Side chains at the interface between a nanobody and a thioredoxin domain protein

The target was a thioredoxin domain protein from Exiguobacterium: MQPIHSSQQFDEATKDHGMVVFTTSWCPDCKRLDMYVDELVKDYPQFNWHVVDRDELPELSDAQEVRGIPSLLYYKDGVKQEHLHSANAKTEMQIRSFLDTIQA

The starting binder was a nanobody of 119 residues: QLQLVETGGGLVKPGGSLRLSCVVSGFTVSEYLMAWVRQAPGKELEWVSSIYQPINFILYEDSVKGRFTISTDNAKNTLYLQMSSLKPEDTAVYYCARLNFRYFDETYWGQGTQVTVSS

The predicted pose of the binder on its target:
Amino acid sequence: MQPIHSSQQFDEATKDHGMVVFTTSWCPDCKRLDMYVDELVKDYPQFNWHVVDRDELPELSDAQEVRGIPSLLYYKDGVKQEHLHSANAKTEMQIRSFLDTIQA
Amino acid sequence: QLQLVETGGGLVKPGGSLRLSCVVSGFTVSEYLMAWVRQAPGKELEWVSSIYQPINFILYEDSVKGRFTISTDNAKNTLYLQMSSLKPEDTAVYYCARLNFRYFDETYWGQGTQVTVSS
């Protein structure tokens, strides 16, 4: 996944089928996601995968209504189309079910 | 009412050791994600270590691995940070926290304890 470190990079990441993962280094569910995220990227190549450290970009994360981690947000033409809240992002199966519902 | 109270900070020489304690009331330390977070002078908050006992999760920031140990005494409802091989760059205010990564507005902090590593 490509890291996002600024609002400009976020704007670029969300132009065309952007899948943005909001995480932190200290989150247990985020660490579990790290174990299989490379397979997700491989299995869902229709998305442009990016990652935001919520602690690095707290104001951006708040503006996107990220209220927990990990969260997966799908964007098209700079507009958030789908939002997987952290409470529903605990397992690989939950994340794959979310990704499977998205037409890119 | 939830309270987290840190103690054990102080002045120590480089290479020294300290043990920080966080006495918790209002909730059971073994049921929640507990963390140590620090803030050096003029710097942002930096996560140091976390423990989540229900799944045996313990994680350390890279610069403290092998030097710091997070632990609990569940009978005393207390979180610890054993710090060894202390360096000047470890100088900071250390906070005990209950984190909720799924719901950010459910985070609670202690008042902090000062650790100073200086010759």

Residues are numbered sequentially along each chain, not by an antibody scheme. Every structure and outcome here was computed, and none was measured.

The site included the target's stretch from S25 to R32, where a loop bearing W26 ran into a helix at P28 and D29. It also took in the loop residues R54, D55, V66 to I69, H85 to A87, and K90. The nanobody faced it with its three binding loops, CDR1 to CDR3, and framework residue W47. Each variant was made from the running best, initially the starting design, and compared with it.

Variant 1 combined I55D in CDR2 with R102M in CDR3. I55 had grazed the target's P28, while R102 had formed a salt bridge with D29, made a backbone hydrogen bond to S86 and lain against the like-charged K90. Predicted affinity fell. The model could not place the binder reliably, so the loss of the salt bridge was only one possible cause.

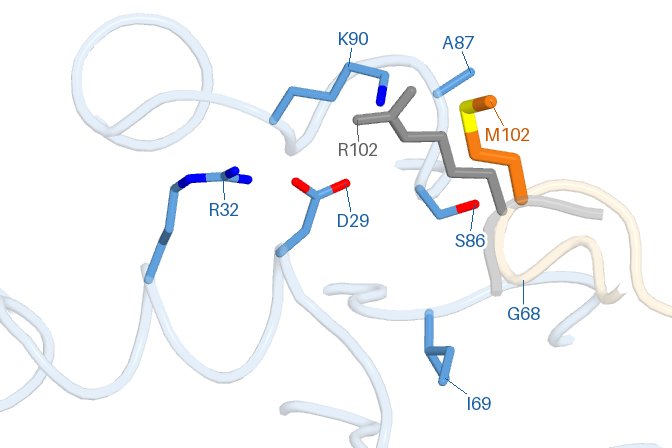
The binder's R102M swap, with the old side chain gray and the new one orange, near target residues D29, S86 and K90 in blue. Throughout, dashed lines are the polar contacts of just the one model drawn; the description keeps to bonds found in a majority of the models.

Variant 2 made two CDR3 swaps, L99I and F101Y. L99 had touched the target's W26, and F101 had lain along W26 to D29 and I69, pairing backbones with I69. Predicted affinity rose, and this became the running best. Both new residues kept those contacts, Y101 added a hydrogen bond to D29, and the binder's L59 now reached W26. Tyrosine plausibly helped by offering a hydroxyl to the carboxylate while preserving the ring's fit, although neither swap was tested alone.

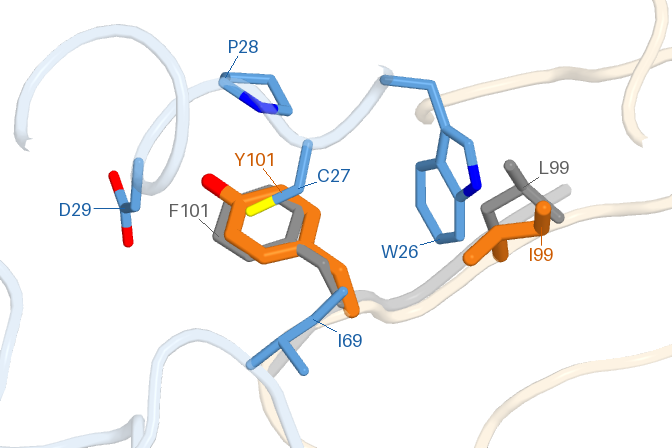
F101Y and L99I beside target residues W26 to D29 and I69.

In variant 3, L33R in CDR1 accompanied F57Y in CDR2. Both old residues had rested on the target's W26 and P28, and F57 also on K31. The pair was predicted to diminish binding greatly, and no dependable complex emerged. A long, charged arginine probably suited these nonpolar rings much less well than leucine.

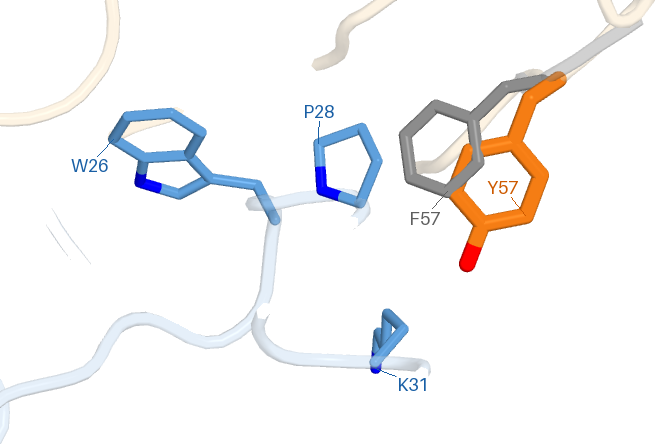
F57Y near target W26, P28 and K31, with the variant laid onto the earlier design's pose.

Variant 4 carried L33D and R102N, replacing the leucine against the target's W26 and P28 and the arginine that met D29, S86 and K90. Predicted affinity was far lower, and the binder's position was uncertain. Burying a carboxylate against nonpolar groups is costly, though the shorter side chain at 102 may have contributed.

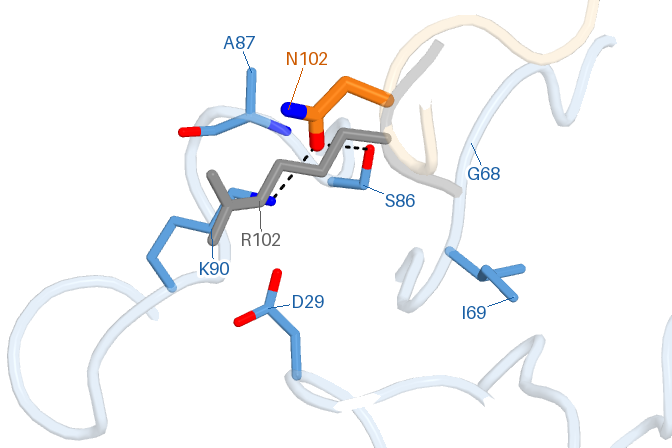
R102N with target residues including D29, S86 and K90.

Variant 5 joined the reversal I99L to F104D in CDR3. I99 had touched the target's W26, while F104 had covered R54 and R67 to I69 and formed a backbone hydrogen bond with R67. By the model, this variant was much less likely to bind. It gave no trustworthy contacts, but leucine at 99 had been tolerated at the start, so suspicion fell on the missing ring at 104. Nearby target arginines were apparently not enough to make an acid suitable.

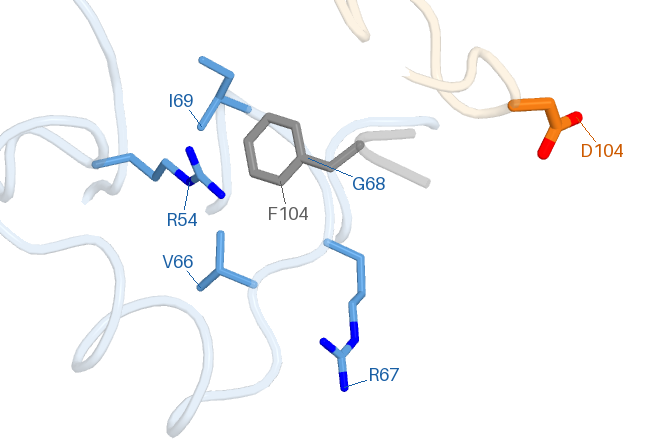
F104D near target R54 and V66 to I69, with the variant superimposed on the earlier pose.

Variant 6 introduced L59Y in CDR2 and R102L. L59 had contacted the target's W26 and K31, and R102 had engaged D29, S86 and K90. Predicted affinity was about unchanged, and the running best stayed. Y59 lay against S25 and W26 and hydrogen bonded to S25, while the binder's W47 gained contact with the target's D55. L102 lost the salt bridge but kept the backbone bond to S86. Either the gains offset the loss, or the bridge was worth little with the positive K90 so close.

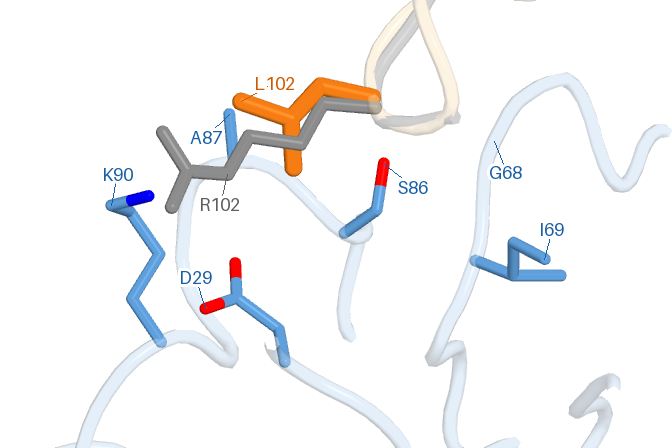
R102L among target residues D29, S86, A87 and K90.

The swaps in variant 7 were I99W, at a contact with the target's W26, and F104T, where the ring had covered R54 and R67 to I69. Predicted affinity fell steeply, and the model settled on no clear arrangement. Tryptophan may have crowded W26, threonine may have been too small to cover the loop, or both.

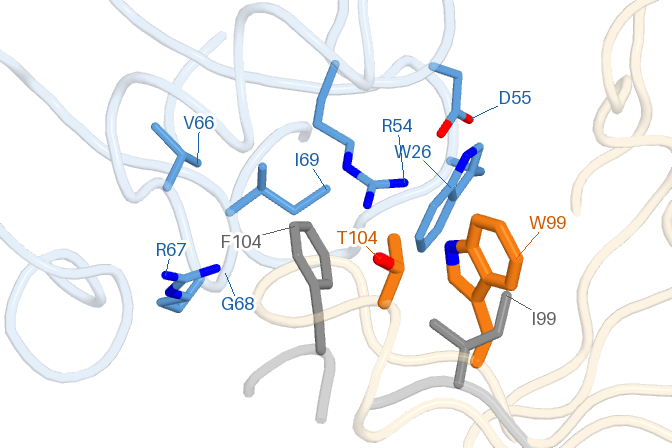
F104T and I99W near target W26, R54 and V66 to I69, overlaid on the earlier pose.

Variant 8 paired Y101W with F104G. Y101 had spanned the target's W26 to D29 and I69, and F104 had met R54 and R67 to I69. Together the swaps were expected to hurt badly. Without a reliable structure the cause stayed open, but glycine removed a side chain and probably loosened CDR3, while tryptophan demanded more room.

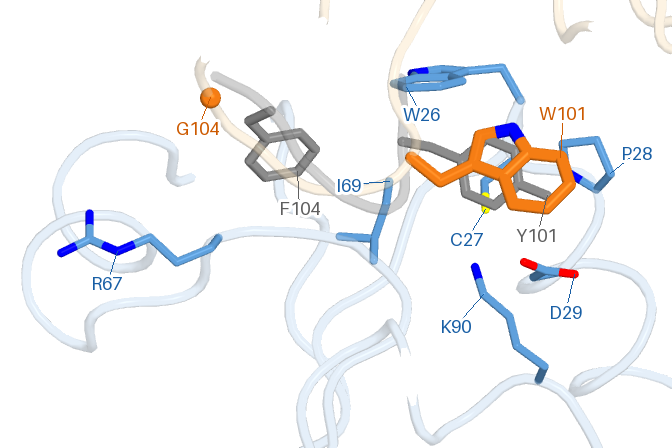
Y101W and F104G with target W26 to D29, R67 and I69.

Variant 9 brought Y101I and R102H. Both old residues had engaged the target's D29, with Y101 also touching W26 to P28 and I69, and R102 touching S86 and K90. Predicted affinity was lower. I101 kept the backbone bond to I69 but lost the P28 contact and the hydrogen bond to D29. H102 traded the salt bridge for hydrogen bonds along H85 to A87. The binder's Y52 reached P28, and its Y103 left A87. The new bonds seemingly did not repay the looser hold around D29.

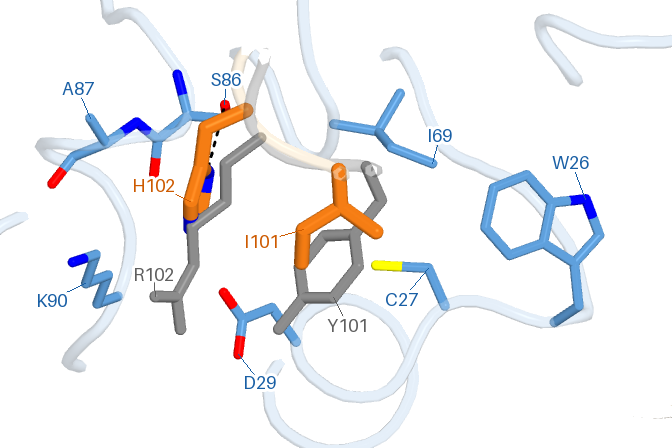
R102H and Y101I beside target W26, D29, I69, S86 and A87.

Variant 10 combined F57Y with D105E in CDR3. F57 had touched the target's W26, P28 and K31, whereas D105 had no lasting contact. The pair was predicted to boost binding and was carried forward in the running best. Y57 touched only P28 and E105 found no steady partner, so the contacts did not explain the gain. The result did point to L33R as the likelier problem in variant 3.

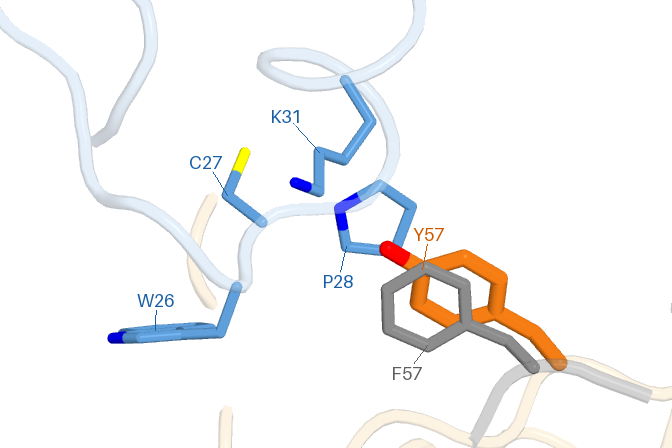
F57Y beside target W26, C27, P28 and K31.

Variant 11 made the swaps L33I and R102K. L33 had rested on the target's P28, and R102 had bonded to D29 and S86 near the positive R32 and K90. Predicted affinity fell sharply, leaving no credible binding geometry. Both swaps preserved chemical class, so shape probably mattered: isoleucine branches closer to the backbone, and lysine lacks arginine's flat hydrogen-bonding tip.

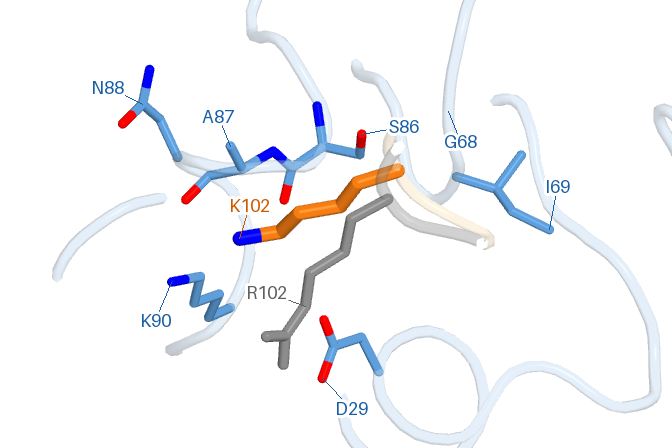
R102K near target D29, S86 and K90, with the variant placed on the earlier pose.

In variant 12, Y57W changed a contact with the target's P28, and F104Q replaced the ring over R54 and R67 to I69. The model made binding far less likely and could not position the nanobody with confidence. This matched the earlier losses of the ring at 104, although extra bulk at 57 could also have interfered.

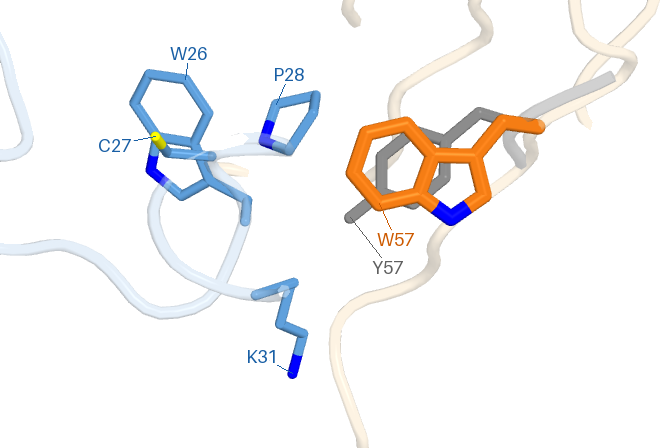
Y57W near target W26, P28 and K31, shown on the earlier design's pose.

Variant 13 altered CDR2 with S50T and Y52D. S50 had only brushed the target's W26, and Y52 had made no consistent contact. Predicted affinity was much higher, making this the running best. T50 and D52 merely skimmed W26 and P28, respectively. However, the binder's I55 now sat against P28, and its Y57 hydrogen bonded to the backbone of W26. The benefit may have been indirect, with one or both swaps letting neighboring side chains settle closer.

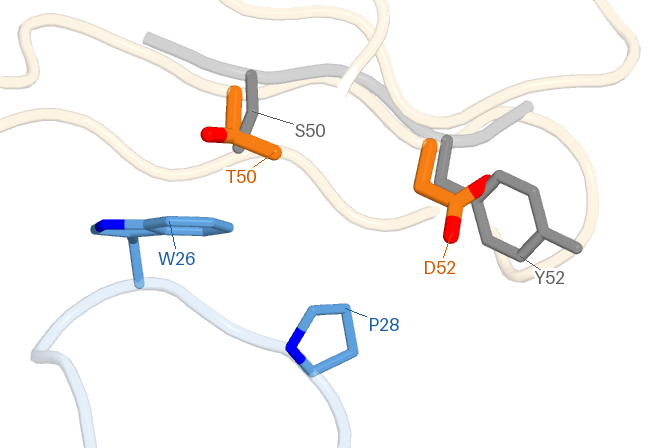
S50T and Y52D with target W26 and P28.

Variant 14 carried Y101V and Y103T in CDR3. Y101 had contacted the target's W26 to D29 and I69, and Y103 had leaned on H85 and A87. These swaps were expected to hurt severely, and no well-defined complex resulted. Short, branched side chains probably could not span the surfaces that the rings had covered.

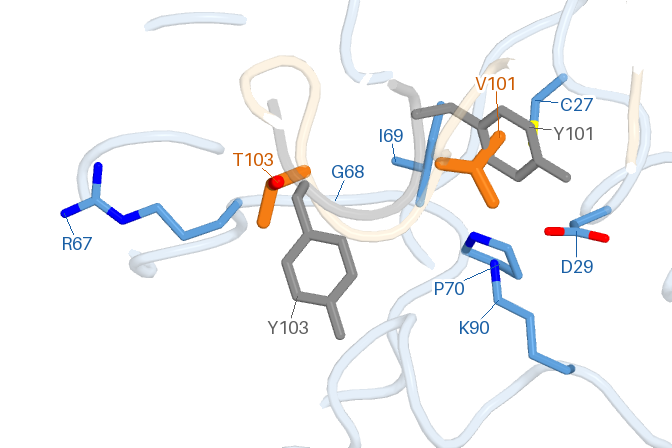
Y101V and Y103T near target C27, D29 and R67 to P70.

Variant 15 replaced the same tyrosines, with the same former contacts, through Y101E and Y103L. Predicted affinity fell a long way, and the binding mode was unresolved. Glutamate may have been repelled by the target's D29, but losing the rings could have been enough.

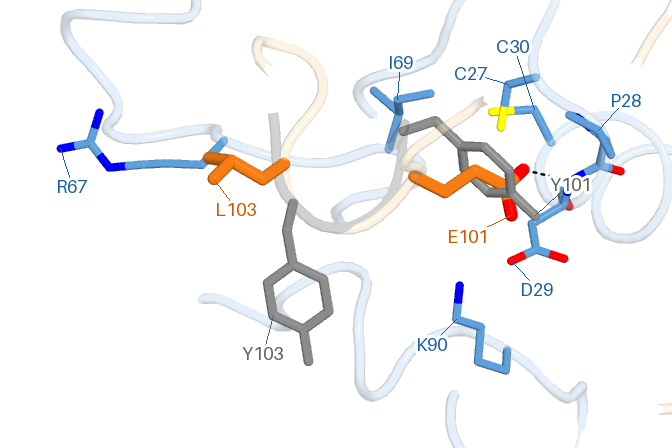
Y101E and Y103L near target C27 to C30, R67 and I69.

Variant 16 combined R102E, at the salt bridge to the target's D29, with F104Y, at the contact with R54 and R67 to I69. It was predicted to diminish binding strongly. No convincing structure was available, but a negative charge facing D29 was a plausible cause.

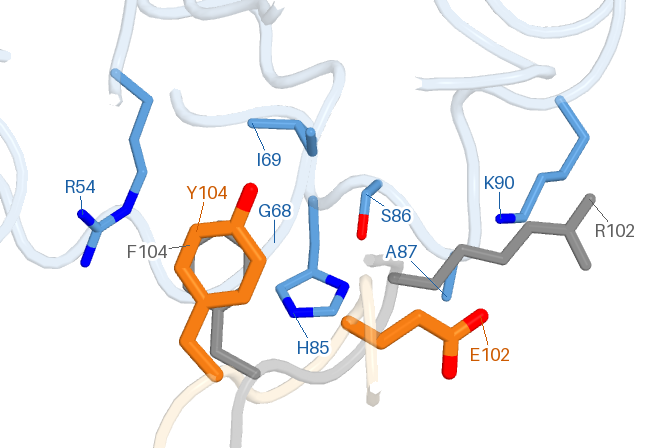
R102E and F104Y with target R54, I69, H85 to A87 and K90.

Variant 17 paired F104Y with Y57F. F104 had covered the target's R54 and R67 to I69, while Y57 had touched W26, P28 and K31 and bonded to the W26 backbone. Predicted affinity was lower. Both new rings kept their neighbors and Y104 kept the backbone bond to R67, but the hydrogen bond from 57 disappeared. That loss could explain the decline, though a cost from Y104 was not excluded. The milder outcome also implicated R102E in variant 16.

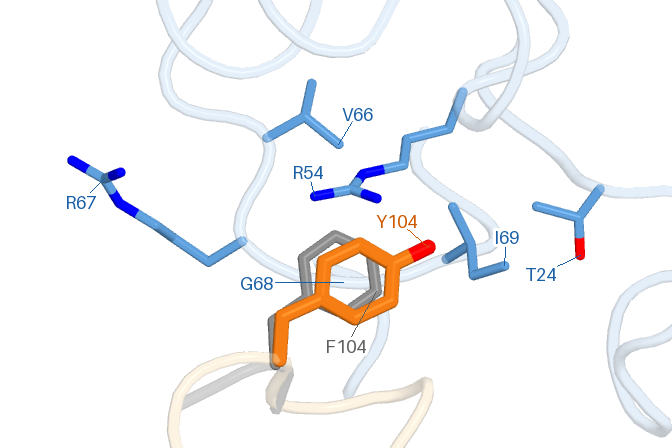
F104Y beside target T24, R54 and V66 to I69.

The best design overall was variant 13, which carried S50T, Y52D, F57Y, L99I, F101Y and D105E and had far higher predicted affinity than the start. Its sequence was: QLQLVETGGGLVKPGGSLRLSCVVSGFTVSEYLMAWVRQAPGKELEWVSTIDQPINYILYEDSVKGRFTISTDNAKNTLYLQMSSLKPEDTAVYYCARINYRYFEETYWGQGTQVTVSS

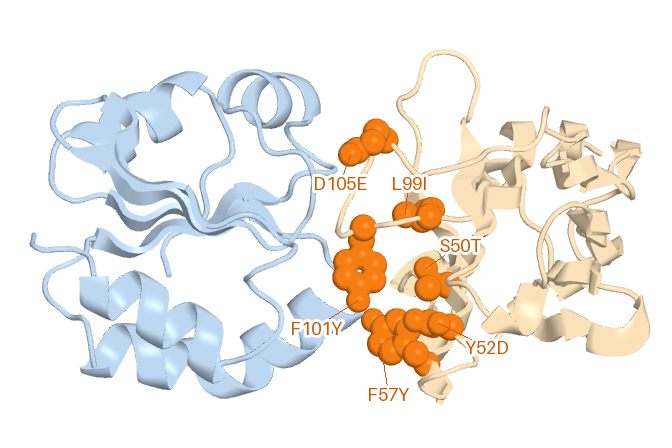
The final complex, with the target pale blue, the binder pale orange and side chains that differ from the start as orange spheres.

For this target, the predictions favored an aromatic CDR3. Tyrosine at 101 covered the target's W26 to D29 and hydrogen bonded to D29, tyrosine at 103 met H85 and A87, and phenylalanine at 104 lay over R54 and R67 to I69. Backbone bonds to the target's R67 and I69 accompanied this packing. Arginine suited binder position 102 opposite D29, although leucine did about as well when paired with L59Y.

Around the target's W26 and P28, the predictions favored a largely nonpolar surface from the binder's L33, W47, I55, L59 and I99, with Y57 supplying a hydrogen bond and the T50 and D52 pair nearby. They argued against charge at 33, an acid at 102, and loss of the rings at 101, 103 or 104, and even the conservative pair L33I and R102K fared poorly. Because all swaps came in pairs, each single-position preference remained an inference.